The Hpt domain-containing protein from Zoogloea poses a problem of mixed chemistry. Its helical surface interleaves leucines, methionines and glycines with charged side chains, many of them acidic, so a binder cannot cover the greasy patches without also meeting charges that are costly to strip of water.

Target sequence: MIHWQDLESRYAGKPEFIRKLLGVFVNSQTPTVDELRVMAADGDTENLARLAHSLKGSAGNIMARDLMGLALETEHAARDKLPEAMGLACDLADGLNATLAEIAERLKA

Starting nanobody (VHH): QLQLVESGGGLVQAGGSMRLSCAASRNIDIAQMGWHRQAPGKQRELVAKITTFGIKYADSVKGRFTISRDNTKNTVYLQMNSLKVEDTAVYYCAAIDVVELERYWGQGTQVTVSS

Predicted structure:
């Protein structure tokens, strides 16, 4: 999910900065899990596209490249109003929730 | 630059089975691969996909279709059982390369289910 080796290499082994970066992601994106599910339930493709685009950028900051892939797929489906867009939003919410759990486990130390 | 090559389509009787294959042209770290389909006069729809977060199926194929991936061959498979006439469509392989963040489509393969 997160490419930890790439993240650690990018910041020259500064674990305090990495912990801060992950903390910012958790604080900003924890509410996004339920927001994605609400947008899926409401069929709100325009706001879904914007939220998925934003999450893609935030996931990139922490090298969560698999989450970036889910966000890209969801963003494109929402922009094109494809029938799977809302199911993809739920998948993105599940992927985000898994990524947040991965961060929580890493930060326990 | 990434090419997807589908194989395995054709004509099958209702109740029958068919297996589709999709091979990626190079050995890269592809996080998401899957299948979409487009029936005549309809929008293309997701059928099945594999990501690192799990496998997803469209409700209309759950229990009948199985997606799997052979990472040593960069190939994804779609096993289709208990086929119905409404499964008739062009089936497209799709992949997202999560390193390049690029989406790729195959050319499609026709699946026709006769009653």
């Amino acid at each position: 999910m997160i490419h930890w080796q790439d993240l650690e290499s990018r910041y020259a082994g500064k674990p305090e900065f990495i912990r801060k970066l992950l903390g910012v992601f958790v604080n900003s994106q924890t509410p996004t899990v339920d927001e994605l599910r609400v947008m899926a339930a409401d069929g709100d493709t325009e706001n879904l596209a914007r939220l998925a685009h934003s999450l893609k950028g935030s996931a990139g900051n922490i090298m969560a490249r698999d989450l970036m892939g889910l966000a890209l797929e969801t963003e494109h489906a929402a922009r094109d109003k494809l029938p799977e867009a809302m199911g993809l939003a739920c998948d993105l919410a599940d992927g985000l929730n898994a990524t947040l759990a991965e961060i929580a486990e890493r930060l326990k130390a | 630059q990434l090419q997807l090559v589908e194989s395995g389509g054709g004509l099958v009787q209702a109740g029958g089975s068919m297996r589709l294959s999709c091979a990626a042209s190079r050995n890269i770290d592809i996080a998401q691969m899957g299948w979409h389909r487009q029936a005549p006069g309809k929008q293309r729809e997701l059928v099945a996909k594999i990501t690192t977060f799990g496998i997803k199926y469209a409700d209309s194929v759950k229990g009948r279709f199985t997606i799997s991936r052979d990472n040593t061959k960069n190939t994804v498979y779609l096993q289709m059982n208990s086929l119905k006439v409404e499964d008739t469509a062009v089936y497209y392989c799709a992949a997202i390369d999560v390193v390049e963040l690029e989406r790729y489509w195959g050319q499609g393969t026709q699946v026709t289910v006769s009653s």

All structures and effects described here were computed by modelling, and none was confirmed by experiment. Numbering runs sequentially along each chain and follows no antibody convention. Every swap is in the nanobody and was made on the parent sequence, meaning the best design up to that point.

## Design 1: V98Q

Val98 in CDR3 rested against the target's Arg65. With glutamine there, predicted affinity was lower, and the complex could not be placed reliably. A compact, nonpolar side chain may fit better along the arginine's aliphatic stem.

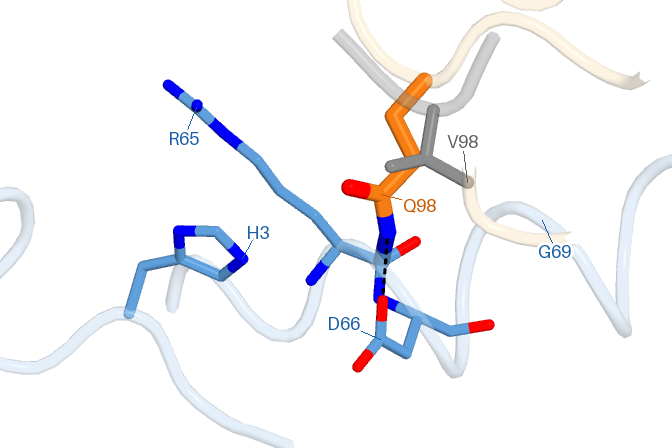
V98Q, with the old side chain in gray, the new one in orange, and target His3, Arg65, Asp66 and Gly69 in blue. Each close-up shows one of several predicted models, with close polar atoms joined by dashes; a bond that most other predictions lack is treated as absent in the text.

## Design 2: F53P

Phe53 in CDR2 lay across the target's Met1, Asp66, Leu67, Leu70, Gly95 and Ala98. Proline was disfavored by the calculation, which gave no dependable binding geometry. It probably cannot fill this largely hydrophobic patch, and it may also distort the loop.

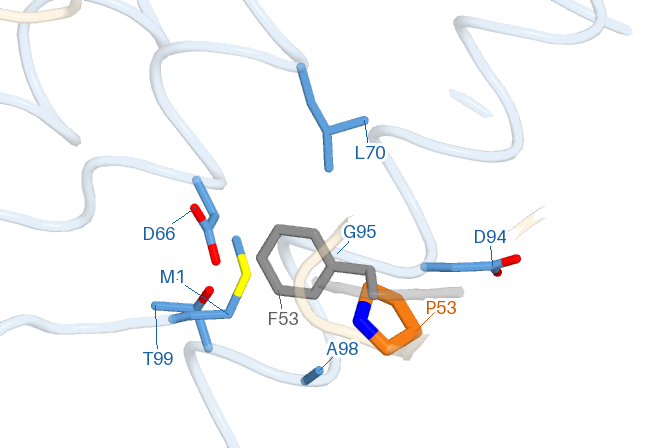
F53P near target Met1, Asp66, Leu70, Gly95 and Ala98.

## Design 3: L101N

Leu101 in CDR3 contacted the target's Met68 and Leu72. Swapping it for asparagine brought a predicted loss and an uncertain pose. An amide is presumably a poor partner for those greasy side chains.

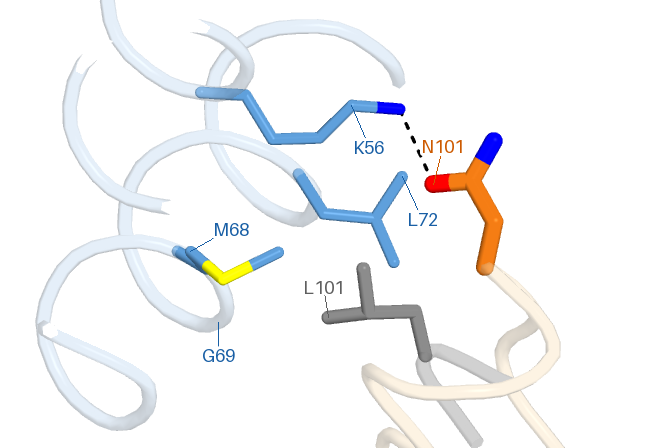
L101N beside target Lys56, Met68, Gly69 and Leu72.

## Design 4: K49F+R103V

Lys49 in CDR2 formed salt bridges with the target's Glu73 and Asp91, and Arg103 in CDR3 also paired with Glu73. The double swap was less likely to bind, by the model, and its contacts were unresolved. Removing positive charge opposite these acids is a plausible cause, though the swaps' separate shares are unknown.

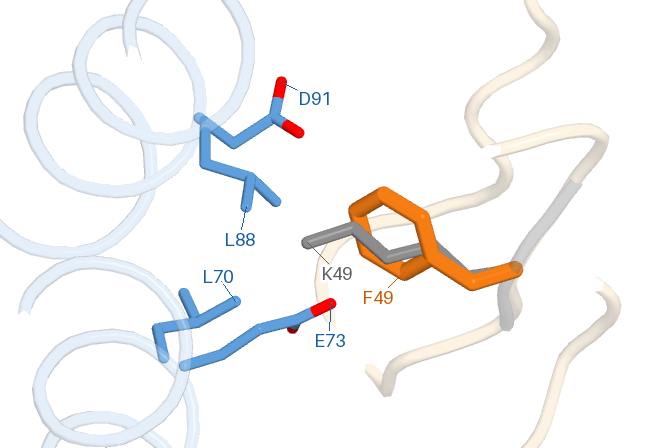
K49F laid onto the parent's pose, with target Leu70, Glu73, Leu88 and Asp91.

## Design 5: A31Y+T51W

Ala31 in CDR1 grazed the target's Asp66, and Thr51 in CDR2 just reached its Leu70. Predicted affinity decreased with the pair of aromatics, and no trustworthy arrangement emerged. One or both rings may have been too bulky for the space.

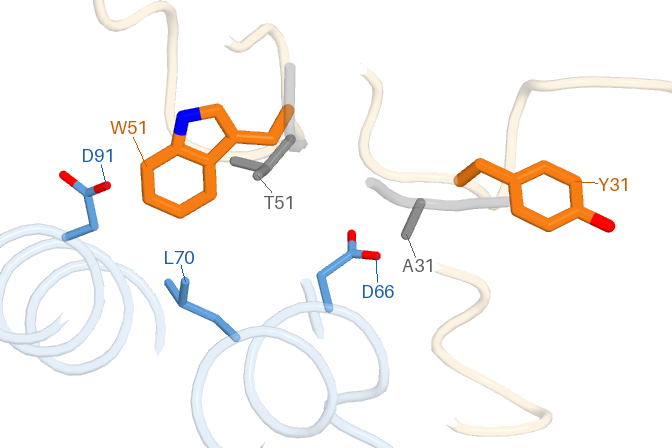
T51W and A31Y near target Asp66, Leu70 and Asp91.

## Design 6: K56R

The nanobody's Lys56, in CDR2, lay against the target's Asp91 in a salt bridge. Arginine produced a large predicted gain, and this design became the parent sequence.

Arg56 kept the bridge, settled against target Gly87 and hydrogen-bonded to its backbone. Elsewhere, framework Gln43 picked up target Leu82, while Ile96 in CDR3 left target Glu73. The longer side chain and broad guanidinium group probably let arginine serve a carboxylate and a backbone carbonyl at once.

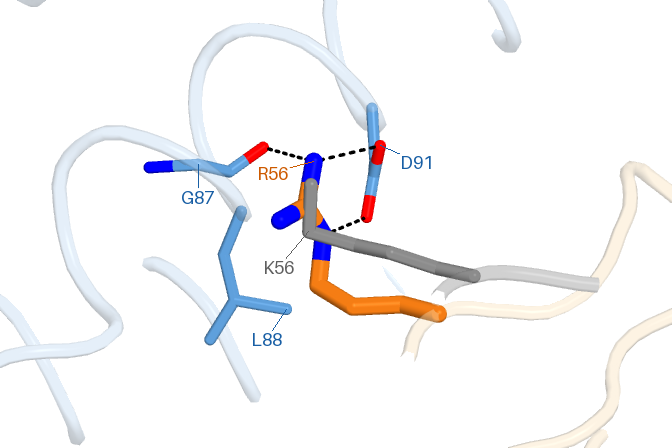
K56R with target Gly87, Leu88 and Asp91.

## Design 7: Q32E+V99E

Gln32 in CDR1 now hydrogen-bonded to the target's Glu73, and Val99 in CDR3 brushed its Arg65. The two glutamates were strongly disfavored by the calculation, leaving the docking uncertain. Repulsion between Glu32 and target Glu73 is a reasonable suspect, but neither swap was tested alone.

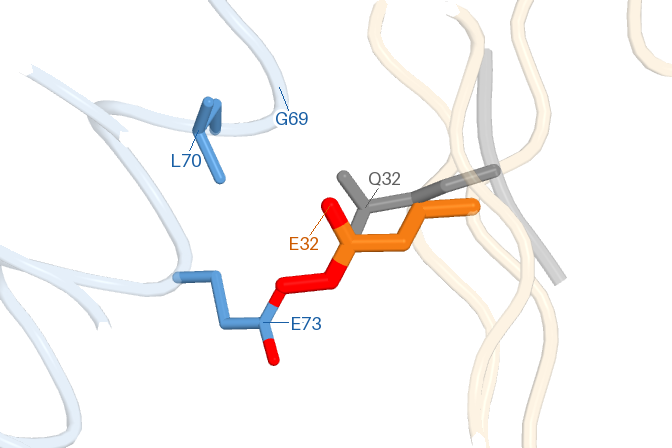
Q32E near target Gly69, Leu70 and Glu73.

## Design 8: I30N+T51N

Neither Ile30 in CDR1 nor Thr51 in CDR2 touched the target consistently in the parent sequence. With asparagine at both, predicted affinity was much higher, and the pair was carried forward.

Asn30 only skimmed target His3, as Asn51 did target Leu70. Other binder residues shifted: Gln32 gained a hydrogen bond to the backbone of target Leu70, the Val99 backbone gained one to target Arg65, and Ile96 moved from target Gly69 to Glu73. Thr52 lost its hydrogen bond to target Asp66. The asparagines' own contacts do not explain the gain, so one or both may have acted through loop conformation.

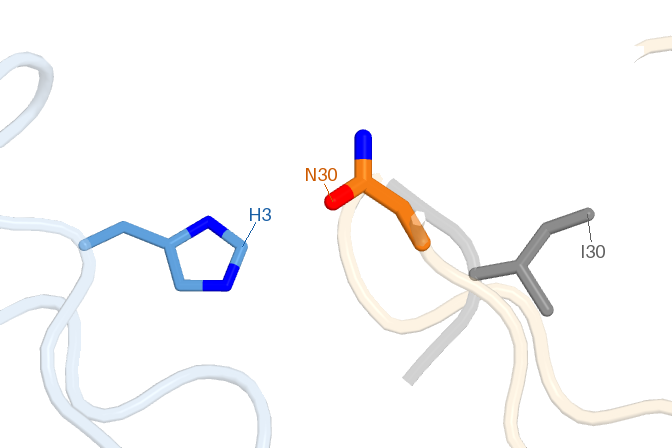
I30N beside target His3.

## Design 9: F53P

In the new parent sequence, Phe53 covered the target's Met1, Asp66, Leu67, Leu70 and Gly95. Proline here caused a large predicted loss. It retained only a glancing contact with Met1, and the binder's Lys49 switched its salt bridge from target Asp91 to Glu73. Vacating the hydrophobic patch was the likely cost.

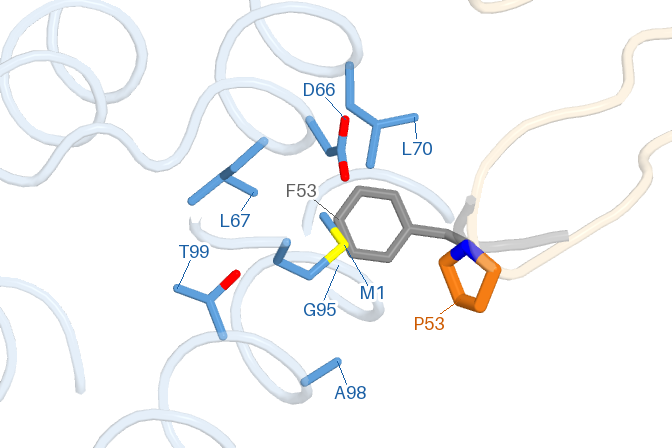
F53P with target Met1, Asp66, Leu67, Leu70 and Gly95.

## Design 10: V99I

Val99 leaned on the target's Arg65 and hydrogen-bonded to it through the binder's backbone. Isoleucine left predicted affinity about the same and was not kept. Both contacts persisted, so the extra carbon apparently added little.

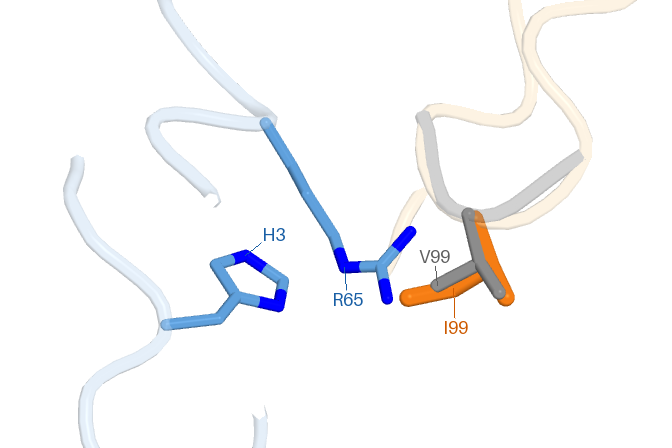
V99I near target His3 and Arg65.

## Design 11: F53Q+I96R

Phe53 occupied the patch around target Leu67 and Leu70, while Ile96 sat against target Glu73. This design was far less likely to bind, by the model, and had no well-defined pose. Losing the aromatic ring would fit the proline results, although a long, charged Arg96 could also have contributed.

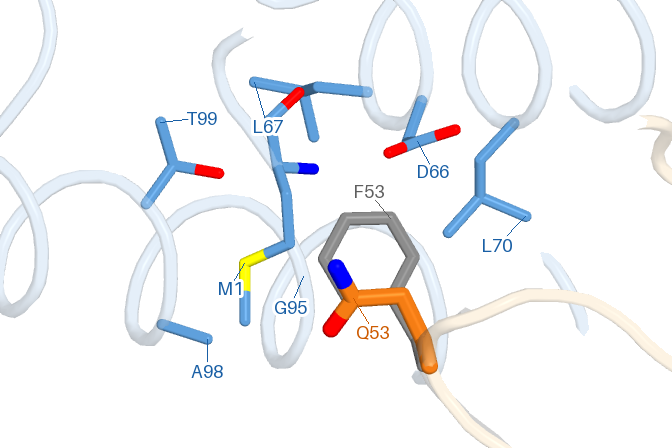
F53Q laid onto the parent's pose, with target Met1, Asp66, Leu67, Leu70 and Gly95.

## Design 12: Q32F

Gln32 hydrogen-bonded to the target backbone at Asp66 and Leu70 and lay over Gly69. The calculation was essentially indifferent to phenylalanine, so glutamine stayed. The ring rested on those same residues, while binder Lys49 regained its bridge to target Glu73 and binder Thr52 its hydrogen bond to Asp66. These contacts seem to have offset the lost amide bonds.

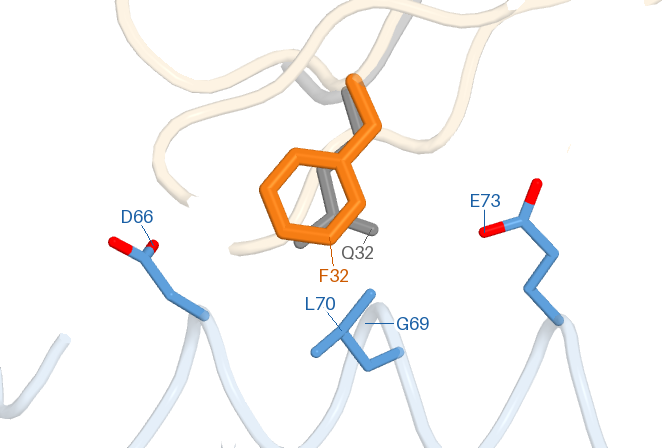
Q32F with target Asp66, Gly69, Leu70 and Glu73.

## Design 13: K49M+V98D

Lys49 ran alongside the target's Glu73 and Leu88 and bridged to Asp91, and Val98 touched target Arg65. Predicted affinity decreased sharply with the two swaps.

Met49 preserved the packing but not the salt bridge, and Asp98 stayed against Arg65 without forming one. The binder's Gln32 and Gln43 also lost hydrogen bonds to the target backbone. Both swaps made the nanobody less positive against an acidic surface, and either could be responsible.

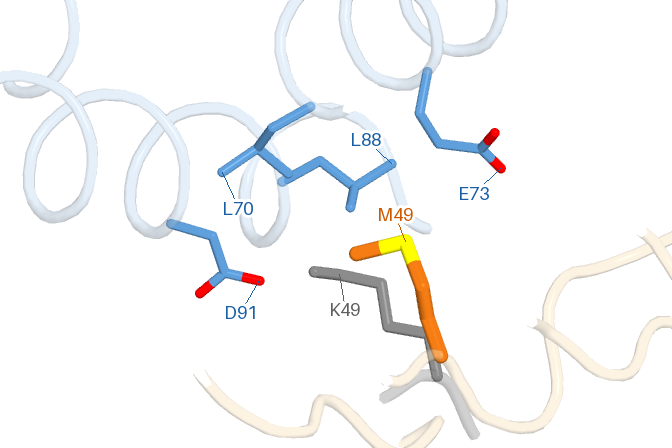
K49M among target Leu70, Glu73, Leu88 and Asp91.

## Design 14: N51D

Asn51 made only faint contact with the target's Leu70. Aspartate gave neither a clear predicted gain nor a loss, and the parent sequence stood. Asp51 came close to the like charge of target Glu73, but perhaps remained solvated enough to tolerate it.

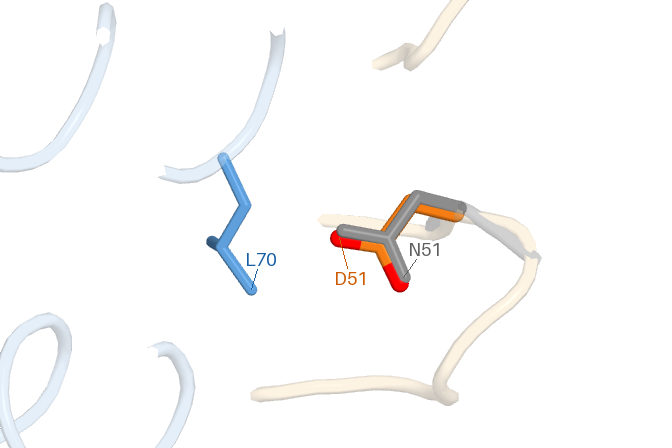
N51D beside target Leu70.

## Design 15: R56Y+R103S

Arg56 engaged the target's Gly87 and Asp91, whereas Arg103 by now only skirted target Glu73 and His76. The combination was disfavored by the calculation. Tyr56 still touched Gly87 but lacked the hydrogen bond and salt bridge, and Ser103 made no lasting contact. Position 56 had more to lose and is the likelier cause, though it was not isolated.

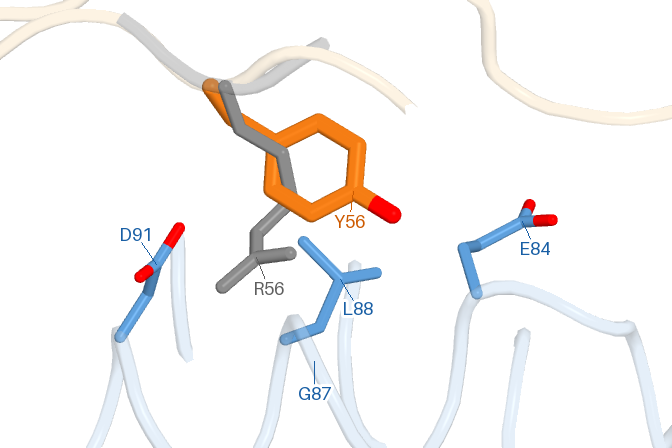
R56Y near target Glu84, Gly87, Leu88 and Asp91.

## Design 16: T52N+L101G

Thr52 in CDR2 abutted the target's Asp66, and Leu101 nestled among target Lys56, Met68 and Leu72. Predicted affinity was much lower after these swaps. Asn52 added a hydrogen bond to Asp66, but Gly101 scarcely reached Leu72, and binder Val99 lost its backbone bond to target Arg65. Together with L101N, this suggests that losing the leucine mattered most, perhaps compounded by a looser CDR3.

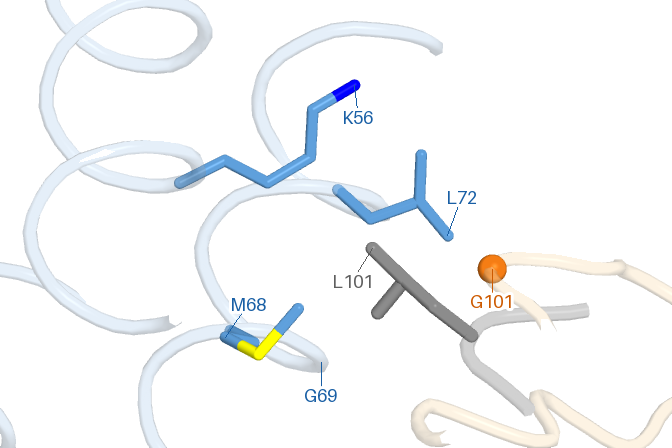
L101G with target Lys56, Met68, Gly69 and Leu72.

## Design 17: N51D+F53R

Asn51 lay at the fringe of target Leu70, and Phe53 covered the adjoining hydrophobic patch. The result was a large predicted loss, with no reliable placement of the nanobody. Since N51D alone was neutral, Arg53 was probably responsible, putting a charge on a mostly nonpolar surface.

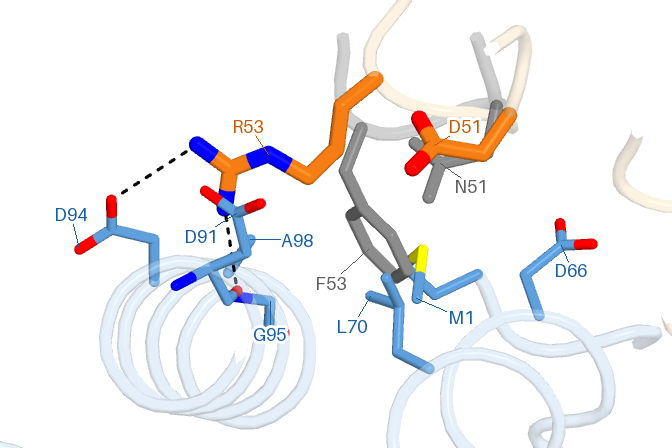
F53R and N51D near target Met1, Asp66, Leu70, Asp91 and Gly95.

## The best design and what the predictions favor

Design 8, carrying I30N+T51N+K56R, ranked best overall, with predicted affinity far above the start and a confidently modelled interface.

Final sequence: QLQLVESGGGLVQAGGSMRLSCAASRNIDNAQMGWHRQAPGKQRELVAKINTFGIRYADSVKGRFTISRDNTKNTVYLQMNSLKVEDTAVYYCAAIDVVELERYWGQGTQVTVSS

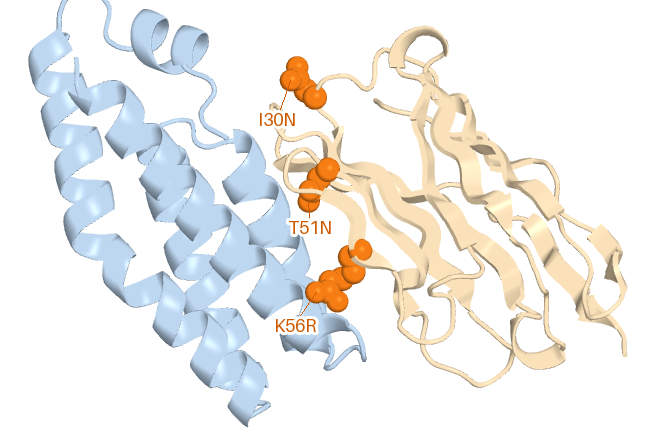
The final complex, with the target in pale blue, the nanobody in pale orange and the side chains that differ from the start as orange spheres.

The predictions favor a binder with hydrophobic anchors: an aromatic ring at 53 over the target's Met1, Leu67, Leu70 and Gly95, a leucine at 101 against its Met68 and Leu72, and a compact nonpolar residue at 98 beside its Arg65. They also favor positive charge facing target Asp91, most clearly arginine at 56, which reaches the target's Gly87 backbone too, and probably lysine at 49.

Asparagines at binder positions 30 and 51 were favored as a pair, and there was latitude for phenylalanine at 32, aspartate at 51 or isoleucine at 99. By the model, the main thing to avoid is shrinking the anchors or making them polar. The paired swaps also caution against removing the basic residues, adding glutamates at 32 and 99, or putting large rings at 31 and 51.